Side-chain changes in a minibinder against an HPt domain-containing protein

The target is an HPt domain-containing protein.

Target sequence: MAADGYHAPQVSDEDVTAEFVRDELLRCFESANREFFEILDQPATDTQLREQVHSFVTGVFQQCGVSFDSPTKEGILIAIDQCRSNAEQMMGERGADVIRDHYAEMMKLVSRLPD

Starting binder: SREYTDDEADEIADEMGGLGPGFRDAILAKVEQKDPEAAKELRRIKREEPVKYNDALAAAYQRVDQ

Computed backbone of the complex, before any changes:
Amino acid sequence: MAADGYHAPQVSDEDVTAEFVRDELLRCFESANREFFEILDQPATDTQLREQVHSFVTGVFQQCGVSFDSPTKEGILIAIDQCRSNAEQMMGERGADVIRDHYAEMMKLVSRLPD
Amino acid sequence: SREYTDDEADEIADEMGGLGPGFRDAILAKVEQKDPEAAKELRRIKREEPVKYNDALAAAYQRVDQ
């Protein structure tokens, strides 16, 4: 099943740019982390989640040497996989399930990026 | 061989690919709820060996999360 809080948007192929996918990655991770905070029974505001996820994702892009402002498809693939890996390691079994479901939805968009 | 402040340790943990201090603190709180001695050891690791903190925290959480 698709993740409860994130589904890949229905957009035309011409709208699936690297910048669009990068922005969807942020929304996807916000959703996944909201679900994780629910698993922990520790509520977080949307602002807290957005800020923490933005910092996390931009940090991963920087560490992978991937431009956040103008990423390539190859760069997005590297950065998305690293984000998934880091999150899965920290979130335990239930959180890892959430991350894997979100990653699967995200990859539906990433596969549409032009080479 | 030295002790790190929380800010220094958080910066190191962020560079090691962590989820950020808010998430790490939430995970630590859950660990402490179920195993206070593990949480005490995690605080020592954060203070003394912060490069190990993310892995130690994740392992402890996996154990207490059943």
């Amino acid at each position: 099943m698709a993740a409860d809080g994130y589904h890949a948007p229905q957009v035309s192929d011409e709208d699936v740019t690297a910048e669009f996918v990068r922005d969807e990655l942020l929304r996807c991770f916000e959703s996944a982390n909201r679900e994780f905070f629910e698993i922990l029974d520790q509520p977080a505001t949307d602002t807290q989640l957005r800020e923490q996820v933005h910092s996390f994702v931009t940090g991963v892009f920087q560490q992978c040497g991937v431009s956040f402002d103008s990423p390539t498809k190859e760069g997005i693939l590297i950065a998305i996989d690293q984000c998934r890996s880091n999150a899965e390691q920290m979130m335990g079994e239930r959180g890892a399930d959430v991350i894997r479901d979100h990653y699967a939805e995200m990859m539906k968009l990433v596969s549409r990026l032009p080479d | 061989s030295r002790e790190y402040t929380d800010d220094e340790a958080d910066e190191i943990a962020d560079e090691m690919g962590g989820l950020g201090p808010g998430f790490r603190d939430a995970i630590l709180a859950k660990v402490e709820q179920k195993d206070p001695e593990a949480a005490k050891e995690l605080r020592r690791i954060k203070r003394e060996e912060p490069v190990k903190y993310n892995d130690a925290l994740a392992a402890a959480y996996q154990r207490v999360d059943q």

All structures and binding outcomes here are computed predictions, not laboratory measurements.

Problem 1. Does A26L turn the starting design into a better or a worse predicted binder?

Solution. A far worse one. Binder A26, in helix 2, sits against target F37 and Q42, and with leucine there the complex cannot be modelled reliably. The space probably suits only a small side chain. The starting design remains the incumbent, the design on which the next change is made.

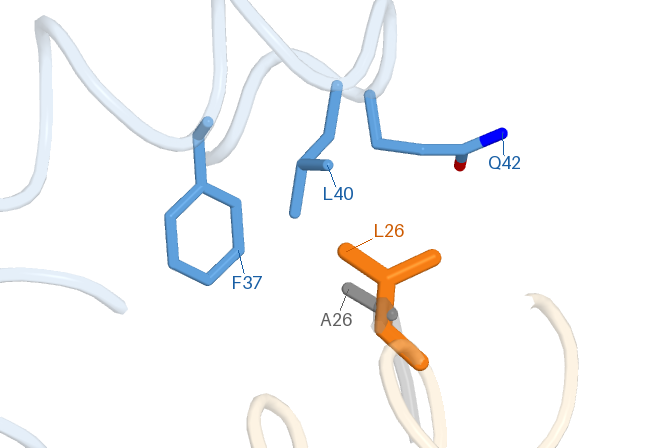
A26L beside target F37, L40 and Q42, with the old side chain gray, the new one orange and target residues blue. These views use one predicted model apiece and draw its polar contacts as dashes; the text goes by what most predictions agree on, which may be fewer bonds.

Problem 2. What happens to predicted binding in the variant with G17F and D65E?

Solution. It drops sharply. In the incumbent, the backbone of binder loop residue G17 hydrogen-bonds to target N86, and binder D65 in helix 4 forms a salt bridge with target R94. The variant has no dependable placement. Glutamate keeps the charge, so crowding by phenylalanine is a plausible cause, but neither change is isolated.

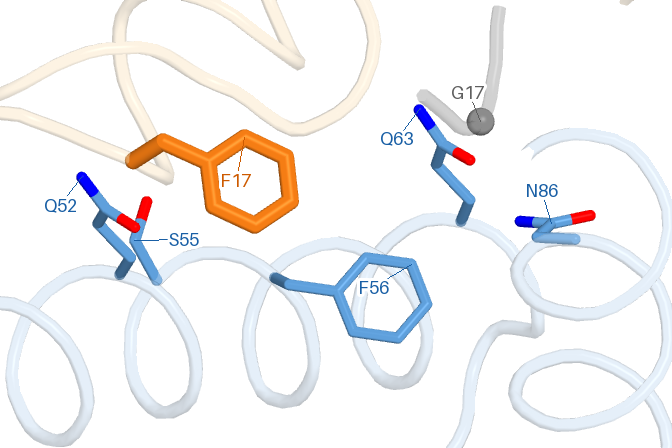
G17F laid onto the earlier design's pose, near target F56, Q63 and N86.

Problem 3. Choose one label for the predicted effect of E15K with R63K: beneficial, detrimental, or neutral.

Solution. Neutral, so the incumbent stays. Binder E15 in helix 1 has a backbone hydrogen bond with target Q63, which lysine only grazes. Binder position 63 makes no lasting target contact as either residue. Binder D65 gains a hydrogen bond to the backbone of target E93, with no net benefit.

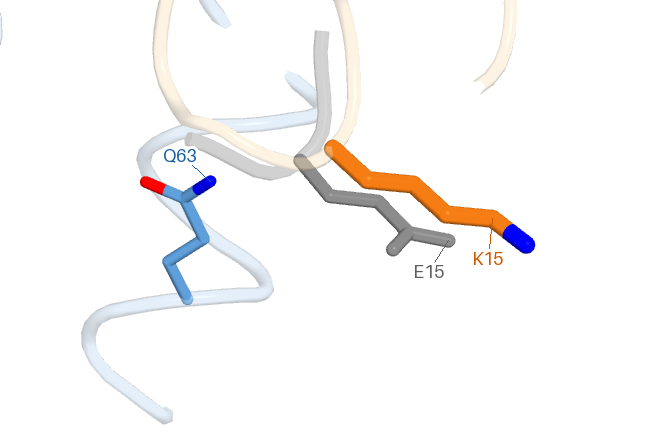
E15K beside target Q63.

Problem 4. Would E15D be expected to hurt how this binder sticks to the target?

Solution. No, it is predicted to have no real effect, and it is not kept. Aspartate also trades the backbone hydrogen bond for a faint contact with target Q63. That bond seems to contribute little.

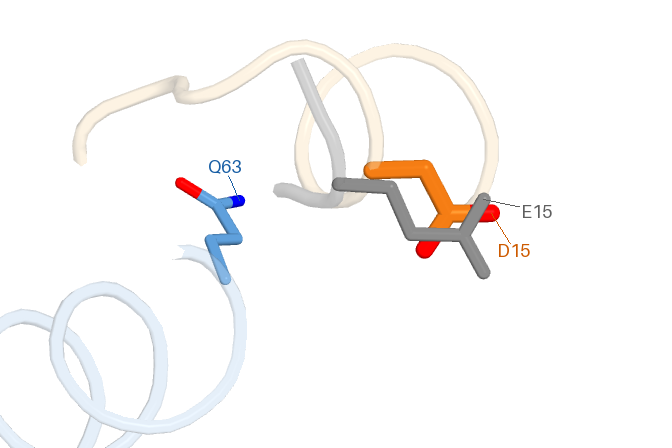
E15D beside target Q63.

Problem 5. True or false: A26L with Y61K weakens predicted binding.

Solution. True, and greatly. Binder Y61 in helix 4 rests on target F36, L40, M91 and G92, while the variant finds no reliable arrangement on the target. A charge would plausibly suit this greasy patch poorly, but A26L is very damaging alone, so the lysine's share is unknown.

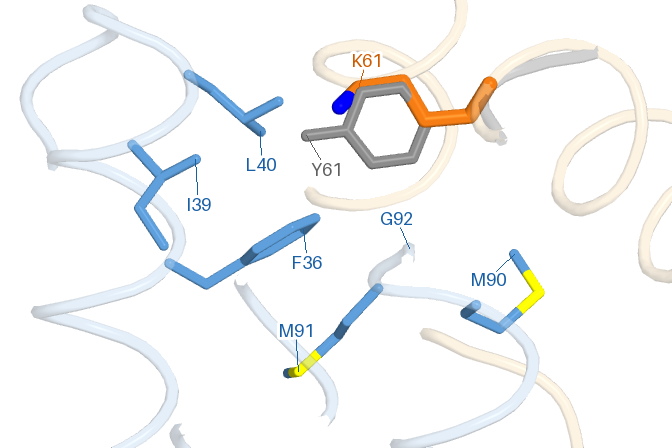
Y61K laid onto the earlier design's pose, near target F36, L40, M91 and G92.

Problem 6. Rate Y61F as positive, negative, or null for predicted affinity.

Solution. Positive, most likely, and this variant becomes the incumbent. Phenylalanine covers the same target residues, F36, L40, M91 and G92, and binder D14 gains a backbone hydrogen bond with target Q63. The change removes only a hydroxyl, which suggests that this nonpolar patch prefers a ring with no polar group to strip of water.

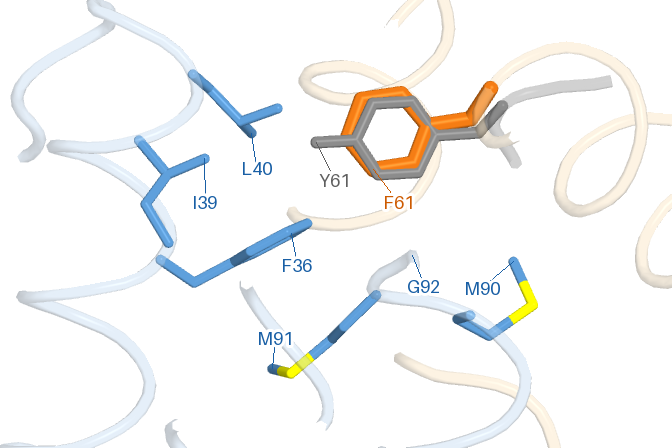
Y61F among target F36, L40, M91 and G92.

Problem 7. Does E15R make the incumbent, now carrying F61, a better or a worse predicted binder?

Solution. A worse one. Binder E15 now only brushes target Q63. Arginine restores the backbone hydrogen bond, but binder L57 loses its packing against target M90. Since lysine was tolerated here earlier, positive charge alone is an unlikely explanation, and the binder may instead be sitting a little differently.

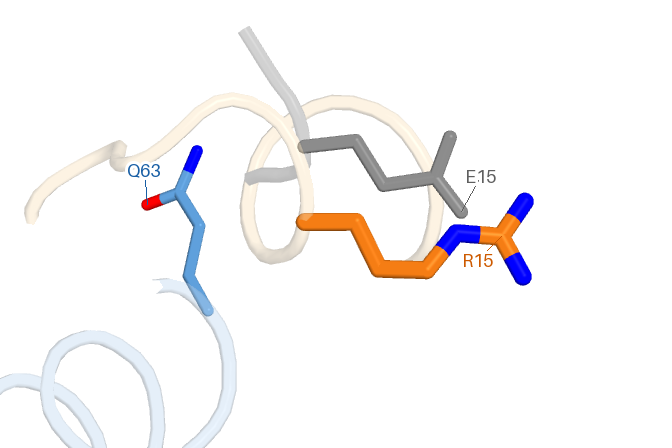
E15R beside target Q63.

Problem 8. What happens to predicted binding in the variant with A29D and K30D?

Solution. It falls steeply. Binder K30 in helix 2 lies along target L40 and hydrogen-bonds to its backbone. Aspartate still touches L40 and gains a salt bridge with target R94, but cannot donate that hydrogen bond. Binder position 29 hardly reaches target Q42 either way. Binder F23 shifts its contacts, and binder D14 and L57 lose theirs with target Q63 and M90. Losing the lysine may matter most, though the pair is not separated.

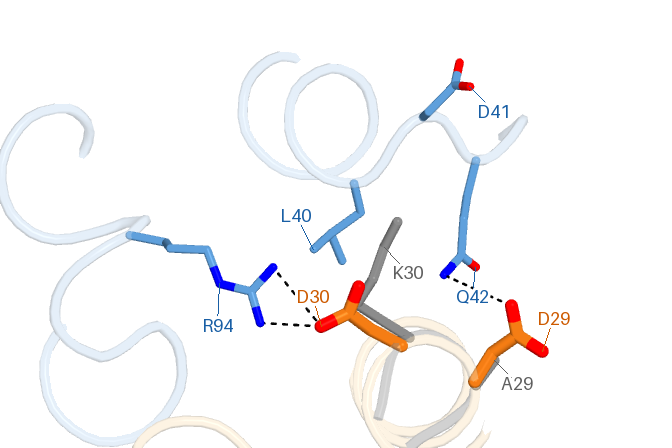
K30D and A29D near target L40, D41, Q42 and R94.

Problem 9. Choose one label for the predicted effect of D14I with G17P: beneficial, detrimental, or neutral.

Solution. Strongly detrimental. Binder I14 loses the backbone hydrogen bond with target Q63, while binder P17 keeps the one with target N86 and adds contact with target V60. Further along, binder L19 leaves target M91, and binder F23 moves from target N33 and Q52 toward F36, L40 and M91. Rigid proline may reshape the loop, but either change could be responsible.

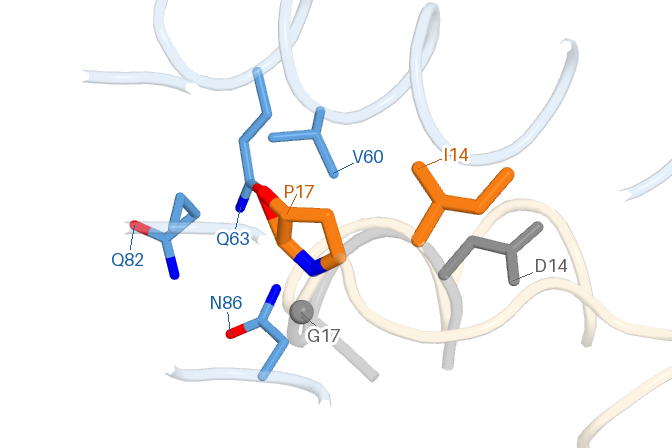
G17P and D14I near target V60, Q63, Q82 and N86.

Problem 10. Would L19A with Q62N be expected to hurt binding?

Solution. Yes, it is predicted to hurt badly. Binder L19 reaches from the loop into target F56, A87, M90 and M91, whereas binder Q62 only skims target E93. The variant yields no trustworthy complex. The likelier cause is that alanine is too short to fill the leucine's hydrophobic pocket.

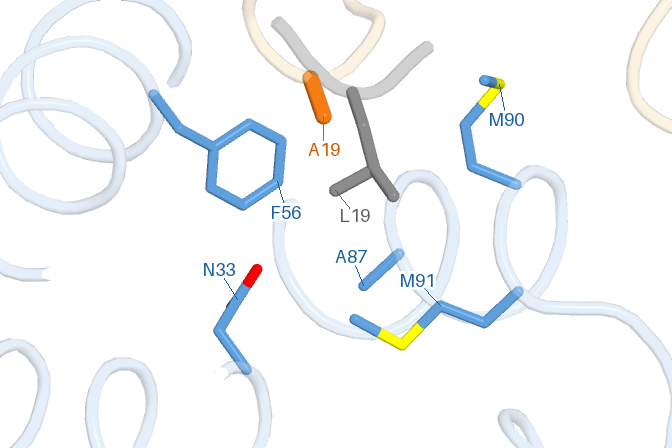
L19A among target F56, A87, M90 and M91.

Problem 11. True or false: D14S with F23M weakens predicted binding.

Solution. False, predicted binding strengthens, and both changes join Y61F in the incumbent. Binder F23 in helix 2 lies against target N33, F37 and Q52. Methionine keeps N33 and F37, adds target F36, and makes a backbone hydrogen bond with Q52. Binder S14 gives up the bond with target Q63 and lightly touches target S55 and G59.

Binder M16 and G22 gain backbone hydrogen bonds with target Q63 and Q52, respectively, while binder I27 and L57 lose their packing against target M90. Flexible methionine may let the helix settle more comfortably, but the credit belongs to the pair.

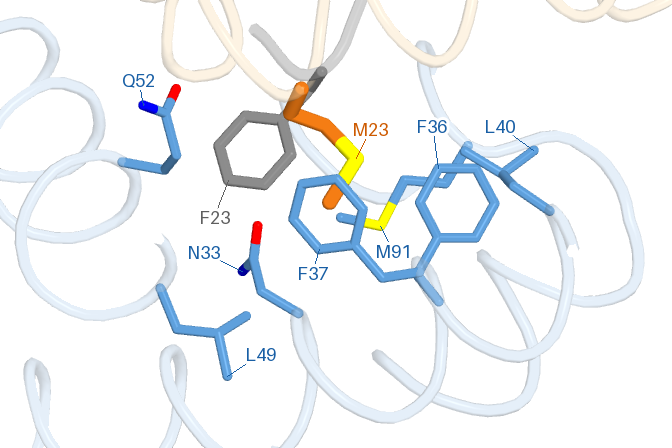
F23M among target N33, F36, F37 and Q52.

Problem 12. Rate L19G with F61Y as positive, negative, or null for predicted affinity.

Solution. Strongly negative, most likely. Glycine at binder position 19 has only faint contact with target Q52, F56 and M90, while tyrosine keeps the contacts of binder F61. Binder M16 and A26 lose backbone hydrogen bonds, and the return of binder I27 and L57 to target M90 does not compensate. The emptied pocket probably adds to the cost of restoring the less favored tyrosine.

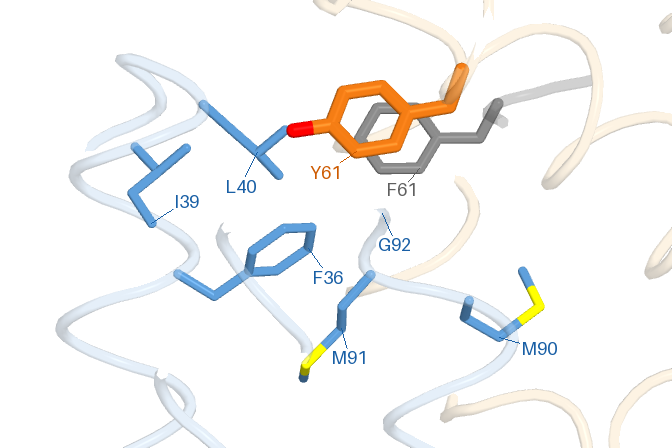
F61Y among target F36, L40, M91 and G92.

Problem 13. Do R24K and N54E together make a better or a worse predicted binder?

Solution. A much worse one. Binder R24 in helix 2 and N54 in helix 4 both press against target M90. Lysine nearly loses that contact, and glutamate keeps it but puts a charge beside a nonpolar side chain. Binder M16 and G22 lose their backbone hydrogen bonds, and binder L19 leaves target M91. Either change could be disturbing the fit around M90.

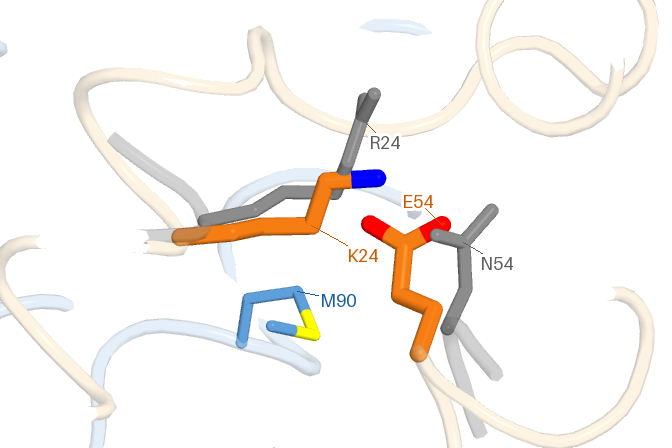
N54E and R24K beside target M90.

Problem 14. What happens to predicted binding in the variant with P21T and A29Q?

Solution. It goes down. Binder P21 brushes target Q52 and S55, and threonine has no persistent contact. Binder Q29 makes fuller contact with target Q42 than alanine does. These contacts do not explain the decline, though proline may help set the start of helix 2.

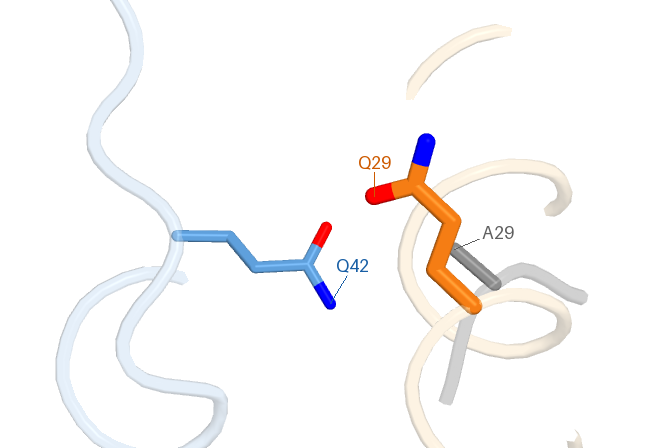
A29Q beside target Q42.

Problem 15. Choose one label for the predicted effect of D65W: beneficial, detrimental, or neutral.

Solution. Detrimental, by a wide margin. Tryptophan replaces the salt bridge to target R94 with packing against target I39, M91, R94 and G95. Binder Q66 gains a backbone hydrogen bond with R94, and binder M23 loses its own with target Q52. The charge pair appears to be worth more than the added surface.

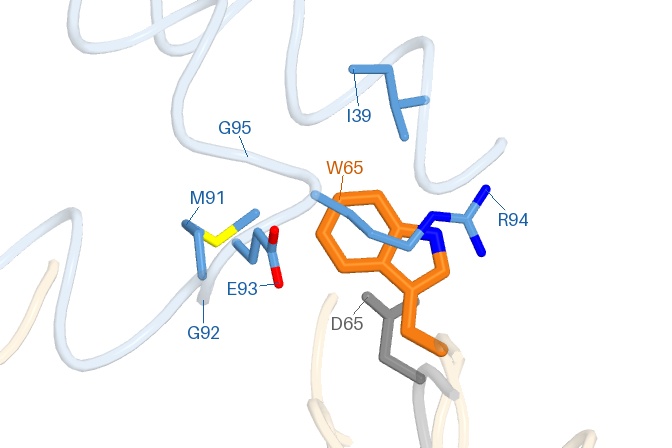
D65W near target I39, M91, R94 and G95.

Problem 16. Would A26K be expected to hurt how the binder holds the target?

Solution. Yes, it is predicted to hurt severely. Binder A26 now nestles against target F37 and has a backbone hydrogen bond with target Q42. Lysine, like leucine, leaves no convincing bound structure. That a charged and a nonpolar replacement fare alike points to size as the limit.

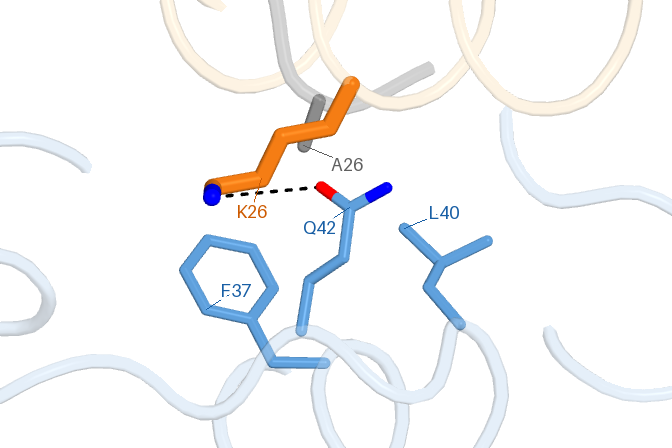
A26K beside target F37, L40 and Q42.

Problem 17. True or false: M16V weakens predicted binding.

Solution. True, it becomes much weaker. Binder M16, at the end of helix 1, has a backbone hydrogen bond with target Q63, which valine scarcely reaches. Valine branches close to the backbone and suits helices less well, so it may distort the turn into the binding loop.

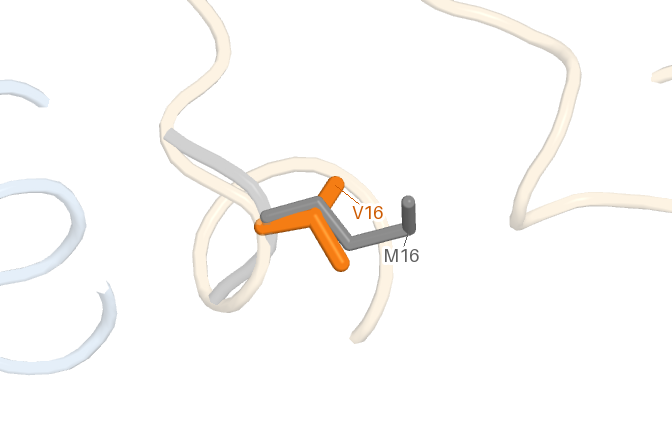
M16V, with no target residue near enough to be drawn.

Problem 18. Rate G22W as positive, negative, or null for predicted affinity.

Solution. Negative, most likely. Binder G22 in helix 2 has a backbone hydrogen bond with target Q52. Tryptophan instead leans on target Q48 and Q52, and binder G20 picks up a backbone bond with Q52. Glycine probably allows a close approach that the large ring hinders.

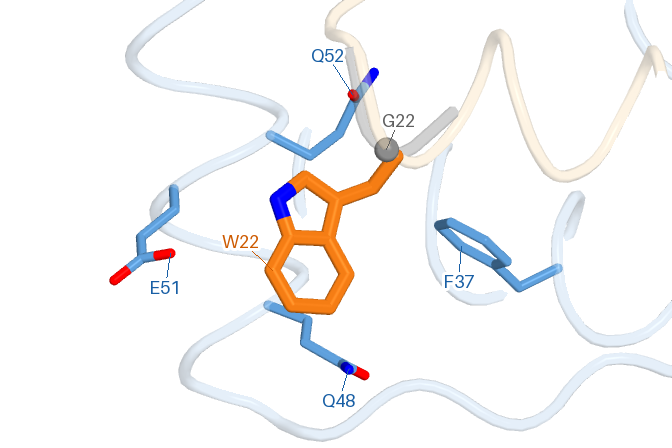
G22W near target F37, Q48, E51 and Q52.

The best design overall is the variant from Problem 11, carrying D14S, F23M and Y61F. It is predicted to bind far better than the starting design, and its interface is modelled with confidence.

Final binder: SREYTDDEADEIASEMGGLGPGMRDAILAKVEQKDPEAAKELRRIKREEPVKYNDALAAAFQRVDQ

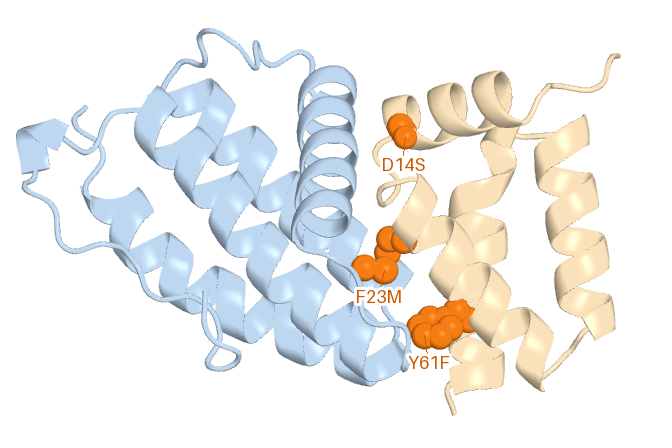
The whole final complex, with the target pale blue, the binder pale orange and the side chains changed by D14S, F23M and Y61F as orange spheres.

The predictions favor a binder that covers this target's nonpolar surface with closely fitted side chains. Binder L19 fills the pocket of target F56, A87, M90 and M91. Binder F61, preferred over tyrosine, covers target F36, L40, M91 and G92. Binder M23, favored together with S14, meets target N33, F36 and F37, with binder I27 also against F36. Binder R24, N54 and A58 surround target M90.

Around this core, the predictions favor keeping binder K30 for its hydrogen bond to the backbone of target L40, and binder D65 for its salt bridge with target R94. They also favor methionine at binder position 16 and small residues at G17, G22 and A26, although the evidence for G17, L19, R24, K30 and N54 comes only from paired changes. Binder position 15 tolerates aspartate or lysine in the starting design, but arginine is disfavored alongside F61.

The predictions argue against adding bulk where the backbone comes close to the target, shrinking L19, or trading the salt bridge for a large ring. A new contact does not by itself mean better predicted binding.